# Substitutions in an antibody Fv against ribosomal protein uL30

The target is large ribosomal subunit protein uL30: MPKKLKIKLVKSPIGYSWDQKDTVKRLGLKKLNQVVIKDDLPQIRGMIRKVKHLVEVEEIEEGGSNA

The starting Fv, numbered sequentially along each chain: VH: QVQLVQSGAEVKKPGSSVKVSCKASGYTFTNGWISWVRQAPGQGLEYLGIIQPKYGAVNYNEKFKGRVTITADKSTSTAYMELSSLRSEDTAVYYCARDEVDDDGEYDAMDVWGQGTMVTVSS VL: DVVMTQSPLSLPVTLGQPASISCRSSQSVLWDEDDTELYWFQQRPGQSPRRLIYKVSNRDSGVPDRFSGSGSGTDFTLKISRVEAEDVGVYYCMQDVQEPDTFGQGTKLEIK

Every structure, gain, loss and neutral result here is a computational estimate, not a measurement.

## VH N59M, D99M, G105E and VL D32R

Q: How do these four substitutions compare with the starting template?

A: They score below it. VH Met59 still rests against target Gln34 and Val35 but lacks asparagine's hydrogen bond to the Val35 backbone. VL Arg32 brings positive charge near target Lys25. Either could hurt, while VH 99 and 105 make little contact before or after.

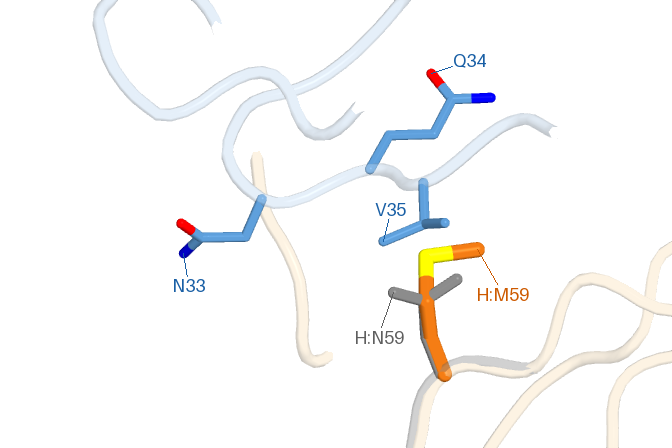
VH N59M near target Asn33, Gln34 and Val35, with the old binder overlaid on the new pose (old side chain gray, new orange, target blue). Each close-up shows one of several predicted models, with close polar atoms joined by dashes; some don't hold up in repeat predictions, and the text doesn't count them.

## VH W33E

Q: What happens when glutamate replaces this CDR-H1 tryptophan?

A: The substitution is computed to be favorable and enters the template. VH Trp33 lies against target Gln34, whereas Glu33 forms a salt bridge with target Lys30. Pairing that charge appears more valuable than the ring's packing.

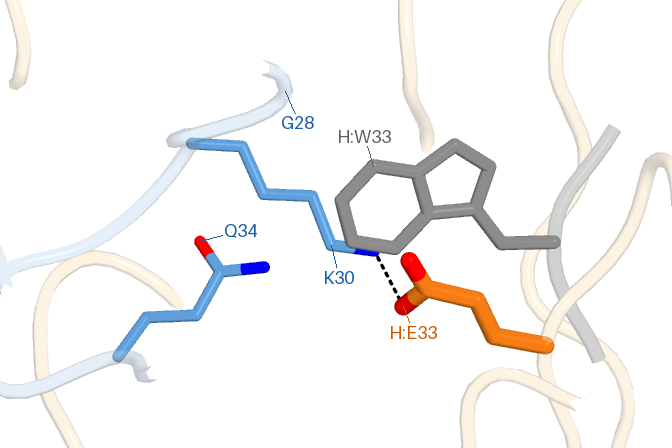
VH W33E with target Lys30 and Gln34.

## VH E33Y, Q52E, D104Y and VL D101K

Q: How does this combination fare?

A: It brings a large predicted loss. VH Tyr33 trades the salt bridge to target Lys30 for a hydrogen bond and packing. VL Lys101 puts a like charge beside target Lys31, formerly its salt-bridge partner. VH 52 also leaves target Val36, and VH Tyr104 finds no steady partner. The disrupted charge pairs are the likeliest cause.

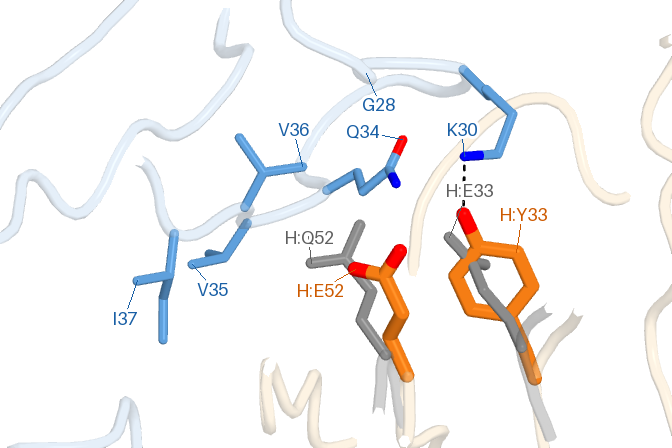
VH E33Y and Q52E with target Lys30, Gln34 and Val36.

## VH G105Y and D108Y

Q: What do two more tyrosines do in CDR-H3?

A: They yield a predicted gain, and both are kept. VH Gly105 only grazes target Lys25, while Tyr105 packs against this helix residue. VH 108 has no lasting contact in either form. The added packing is a plausible explanation, though neither substitution is tested alone.

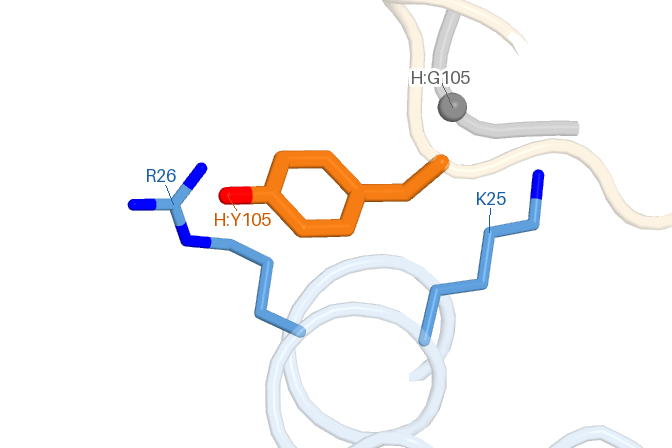
VH G105Y with target Lys25 and Arg26.

## VH I50S and N59K

Q: How does this CDR-H2 pair compare?

A: It scores far below the template. No reliable pose emerges, so the new contacts are unknown. In the template, VH Ile50 brushes target Lys30 and VH Asn59 hydrogen-bonds to the target's Val35 backbone. Disturbing that bond or adding positive charge near a lysine-rich surface might contribute.

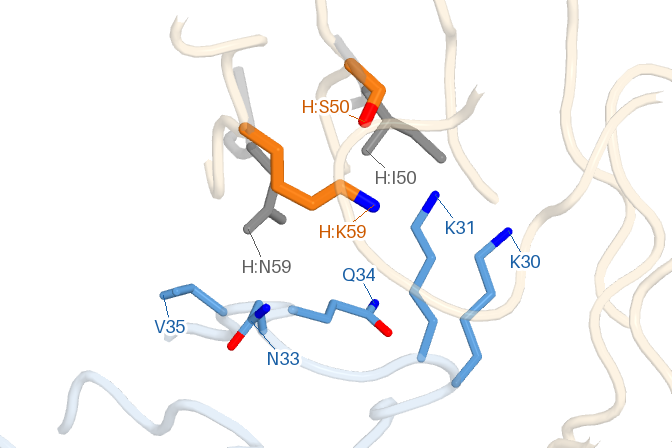
VH I50S and N59K with target Lys30, Gln34 and Val35.

## VH Q52E, E106Y, Y107S and VL D96Q

Q: What follows from these changes across three loops?

A: The design scores above the template and replaces it. VH Tyr106 swaps a salt bridge with target Lys25 for packing and a hydrogen bond. VH Ser107 stays against target Lys30 and adds a hydrogen bond. VL Gln96 packs against target Lys31 instead of bridging to it, and framework VH Tyr47 gains a hydrogen bond to that lysine. VH Glu52 loses touch with target Val36. The credit belongs to the set.

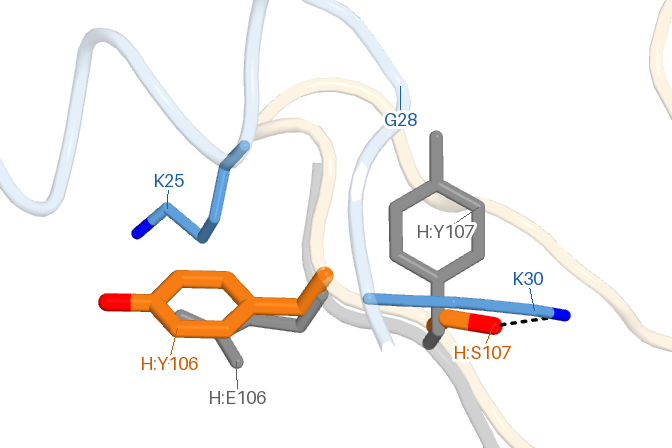
VH E106Y and Y107S with target Lys25 and Lys30.

## VH S107D

Q: What does aspartate do at this CDR-H3 position?

A: It is computed to be unfavorable. Serine's packing and hydrogen bond with target Lys30 vanish, and no salt bridge replaces them. VH Tyr47 also loses target Lys31, and VH Tyr105 loses target Lys25. A small neutral hydroxyl seems to fit better.

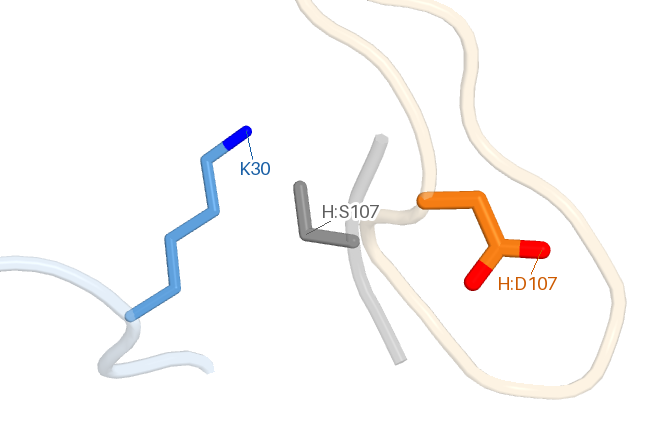
VH S107D with target Lys30.

## VH Y105D and VL Q96E

Q: How do two added acids fare?

A: The result is a predicted loss. VL Glu96 bridges to target Lys30 and Lys31, but VH Asp105 keeps only the packing with target Lys25, giving up Arg26. VH Tyr106 loses its hydrogen bond to Lys25 too. The lost helix contacts may outweigh the new charge pairs.

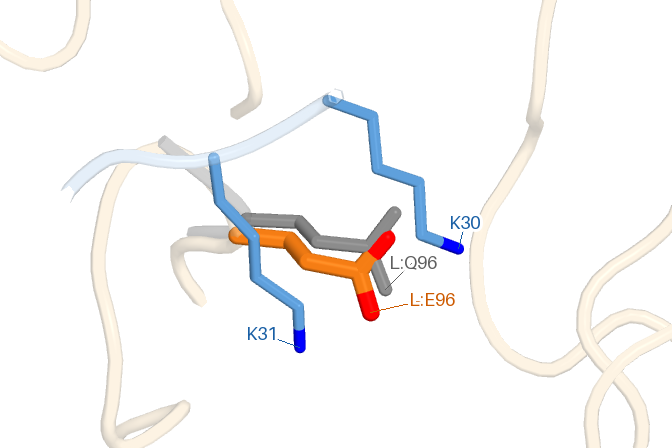
VL Q96E with target Lys30 and Lys31.

## VL D32K and D101E

Q: What if one aspartate reverses charge and another lengthens?

A: The predicted loss is large, and the design has no dependable pose. In the template, VL Asp32 lies against target Lys21 and VL Asp101 pairs with target Lys31. Repulsion from the new lysine is plausible, but no contacts confirm it.

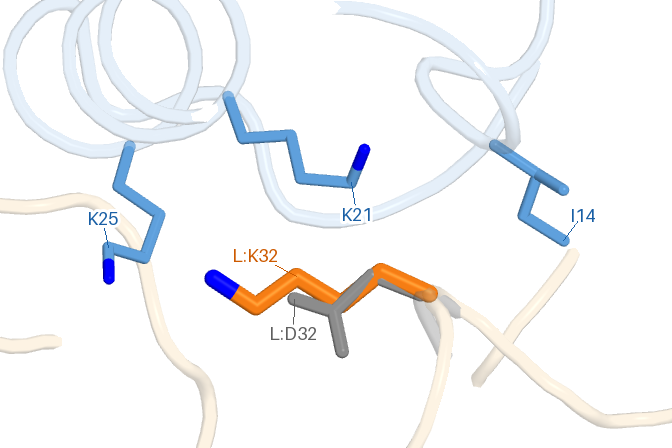
VL D32K overlaid on the template's pose, with target Ile14, Lys21 and Lys25.

## VH E33G, Y55Q, D99E and Y105V

Q: What comes of changing all three VH loops?

A: This is computed to be strongly unfavorable. VH Gly33 and Glu99 both lose salt bridges to target Lys30, although Glu99 keeps its charge. VH Val105 leaves target Lys25 and Arg26. VH Gln55 trades packing with target Lys38 for a hydrogen bond to target Lys4. New polar contacts apparently cannot offset so many losses.

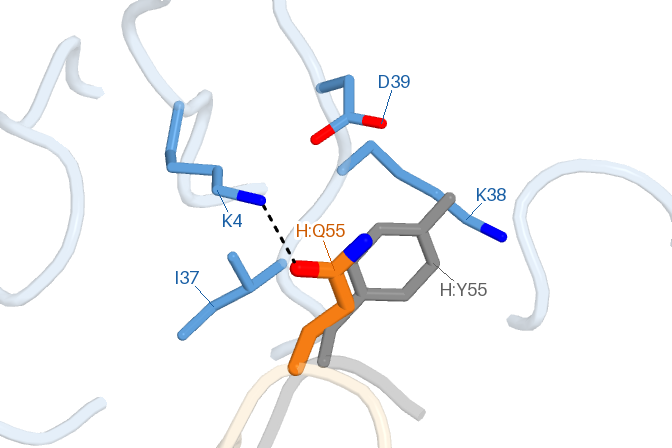
VH Y55Q with target Lys4, Ile37 and Lys38.

## VH Y55R and S107D

Q: How does adding one base and one acid play out?

A: The pair scores far below the template. VH Arg55 abandons tyrosine's packing against target Ile37 and Lys38, bridging to Asp39 but approaching the like-charged Lys4. VH Asp107 does pair with target Lys30 here, yet hydrogen bonds to target Lys25 and Lys31 disappear. The salt bridges seem a poor exchange.

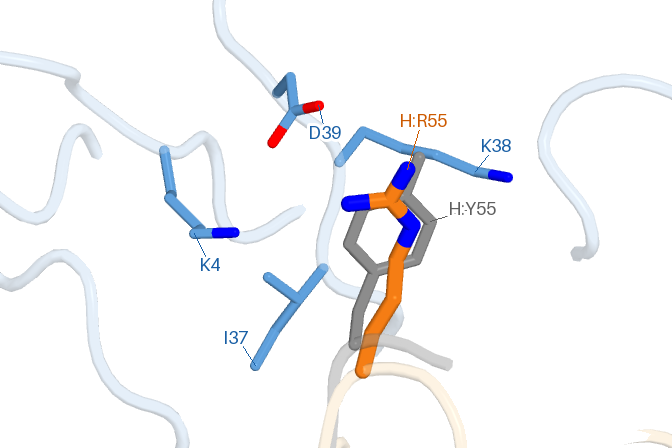
VH Y55R with target Lys4, Ile37, Lys38 and Asp39.

## VL D32I

Q: What does a hydrophobic residue do at this CDR-L1 position?

A: The computed effect is about neutral, so the template stays. VL Ile32 touches target Pro13 and Lys25 as well as Lys21. However, VL Leu30 loses target Ile14 and VL Trp31 loses target Val24, so the changes may cancel.

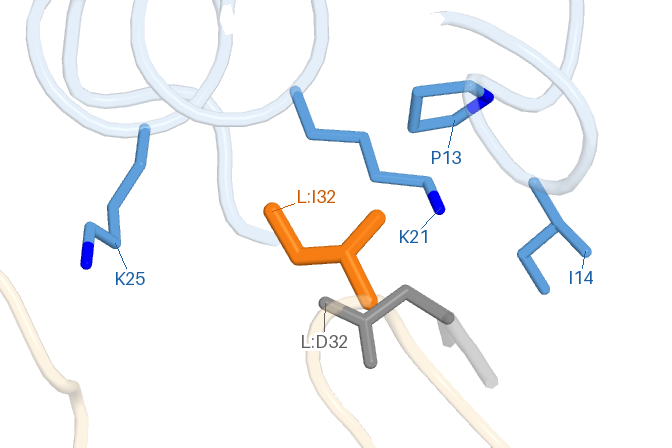
VL D32I with target Pro13, Lys21 and Lys25.

## VL D32Q

Q: And glutamine in the same place?

A: It scores roughly level with the template and is not kept. Like aspartate, VL Gln32 rests against target Lys21, suggesting that negative charge is dispensable here.

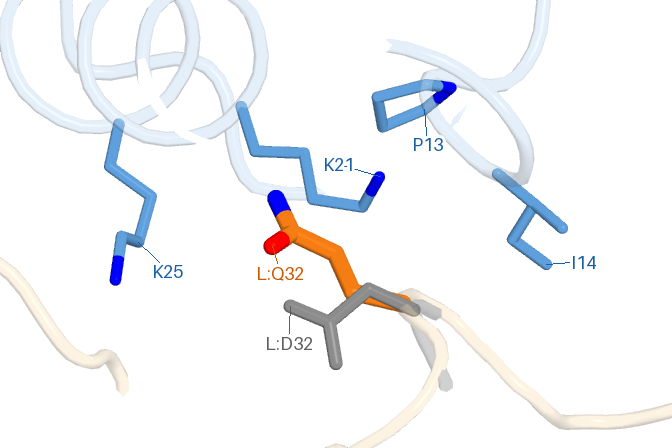
VL D32Q with target Pro13, Lys21 and Lys25.

## VH Y105G and VL Q96D

Q: What if both positions return to their starting residues?

A: A predicted loss follows. VL Asp96 regains its salt bridge with target Lys31, while VH Tyr47 loses its hydrogen bond there. VH Gly105 has no side chain to cover target Lys25 and Arg26. Either substitution could be responsible.

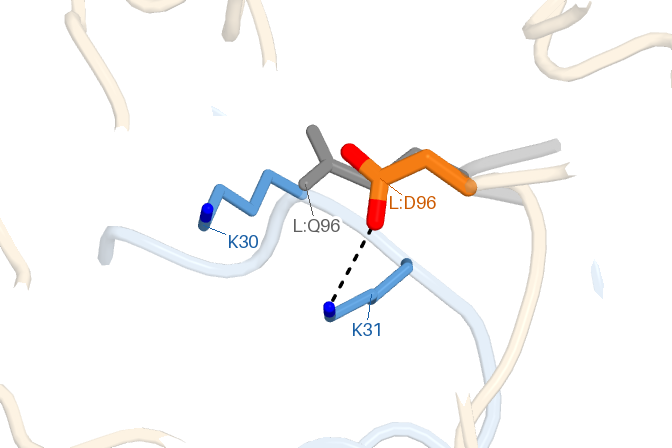
VL Q96D with target Lys30 and Lys31.

## VH V58T, Y106E and VL Q96D, D101E

Q: How does this more acidic design compare?

A: It scores below the template. VH Glu106 bridges to target Lys25, VL Asp96 and Glu101 bridge to target Lys31, and VH 58 still hydrogen-bonds to target Asn66. The cost may lie elsewhere: VH Tyr47, VL Trp31 and VL Glu33 lose contacts with target Lys31, Leu29 and Gly15, respectively.

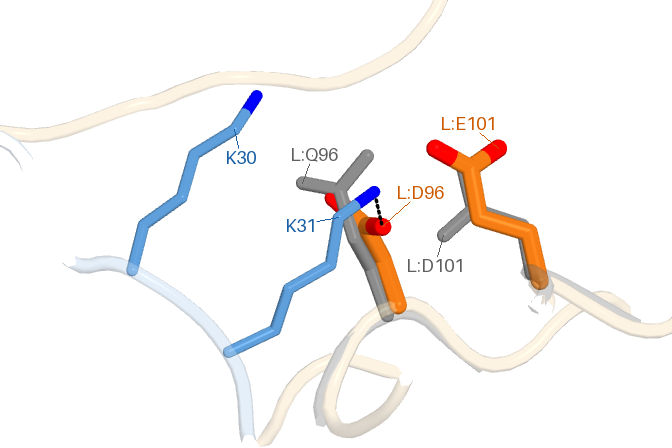
VL Q96D and D101E with target Lys30 and Lys31.

## VH Y106F

Q: What happens without this tyrosine's hydroxyl?

A: Little change is predicted, and the template keeps tyrosine. VH Phe106 packs against target Lys25 without the hydrogen bond, which suggests that bond adds little.

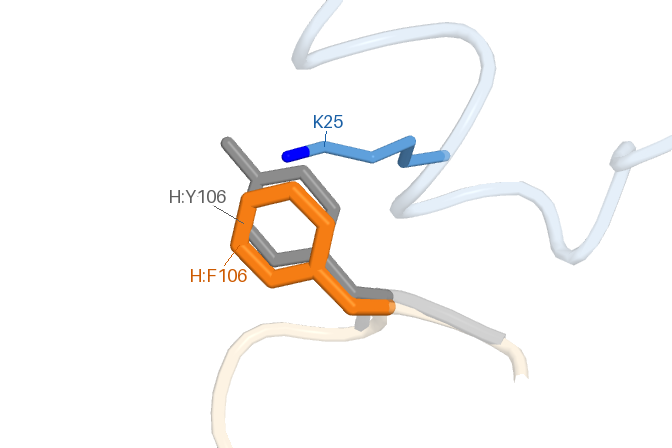
VH Y106F with target Lys25.

## What uL30 wants from a binder

The best design carries VH W33E, Q52E, G105Y, E106Y, Y107S and D108Y with VL D96Q. It scores far above the start, and its interface is predicted with confidence.

Its sequence: VH: QVQLVQSGAEVKKPGSSVKVSCKASGYTFTNGEISWVRQAPGQGLEYLGIIEPKYGAVNYNEKFKGRVTITADKSTSTAYMELSSLRSEDTAVYYCARDEVDDDYYSYAMDVWGQGTMVTVSS VL: DVVMTQSPLSLPVTLGQPASISCRSSQSVLWDEDDTELYWFQQRPGQSPRRLIYKVSNRDSGVPDRFSGSGSGTDFTLKISRVEAEDVGVYYCMQQVQEPDTFGQGTKLEIK

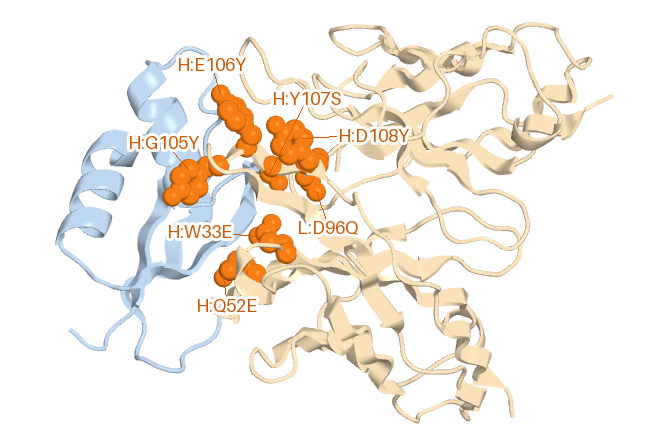
The final complex, with the target pale blue, the binder pale orange and side chains that differ from the start as orange spheres.

The predictions favor well-placed acids around the target's lysines. VH Glu33 and Asp99 meet Lys30, VL Glu99 and Asp101 meet Lys31, and VL Glu33 meets Lys21. Only VH Glu33 has its predicted benefit isolated by a single substitution.

Around those acids, the favored designs use neutral side chains: aromatic rings at VH 105 and 106 against the target's Lys25 helix, serine at VH 107 and glutamine at VL 96. VH Tyr55 and Asn59 hold the target strand from Gln34 to Lys38. VL Trp31 packing and backbone hydrogen bonds from VL 97 and 99 to target Leu32 also support the modelled interface, though these positions are never varied. VL 32 tolerates isoleucine or glutamine, and VH 106 tolerates phenylalanine.

The predictions argue against placing positive charge near the target's lysines or stripping the salt bridges from Lys30. They also discourage adding acids wherever a lysine is close, since several designs gain a salt bridge, lose packing or hydrogen bonds, and score lower.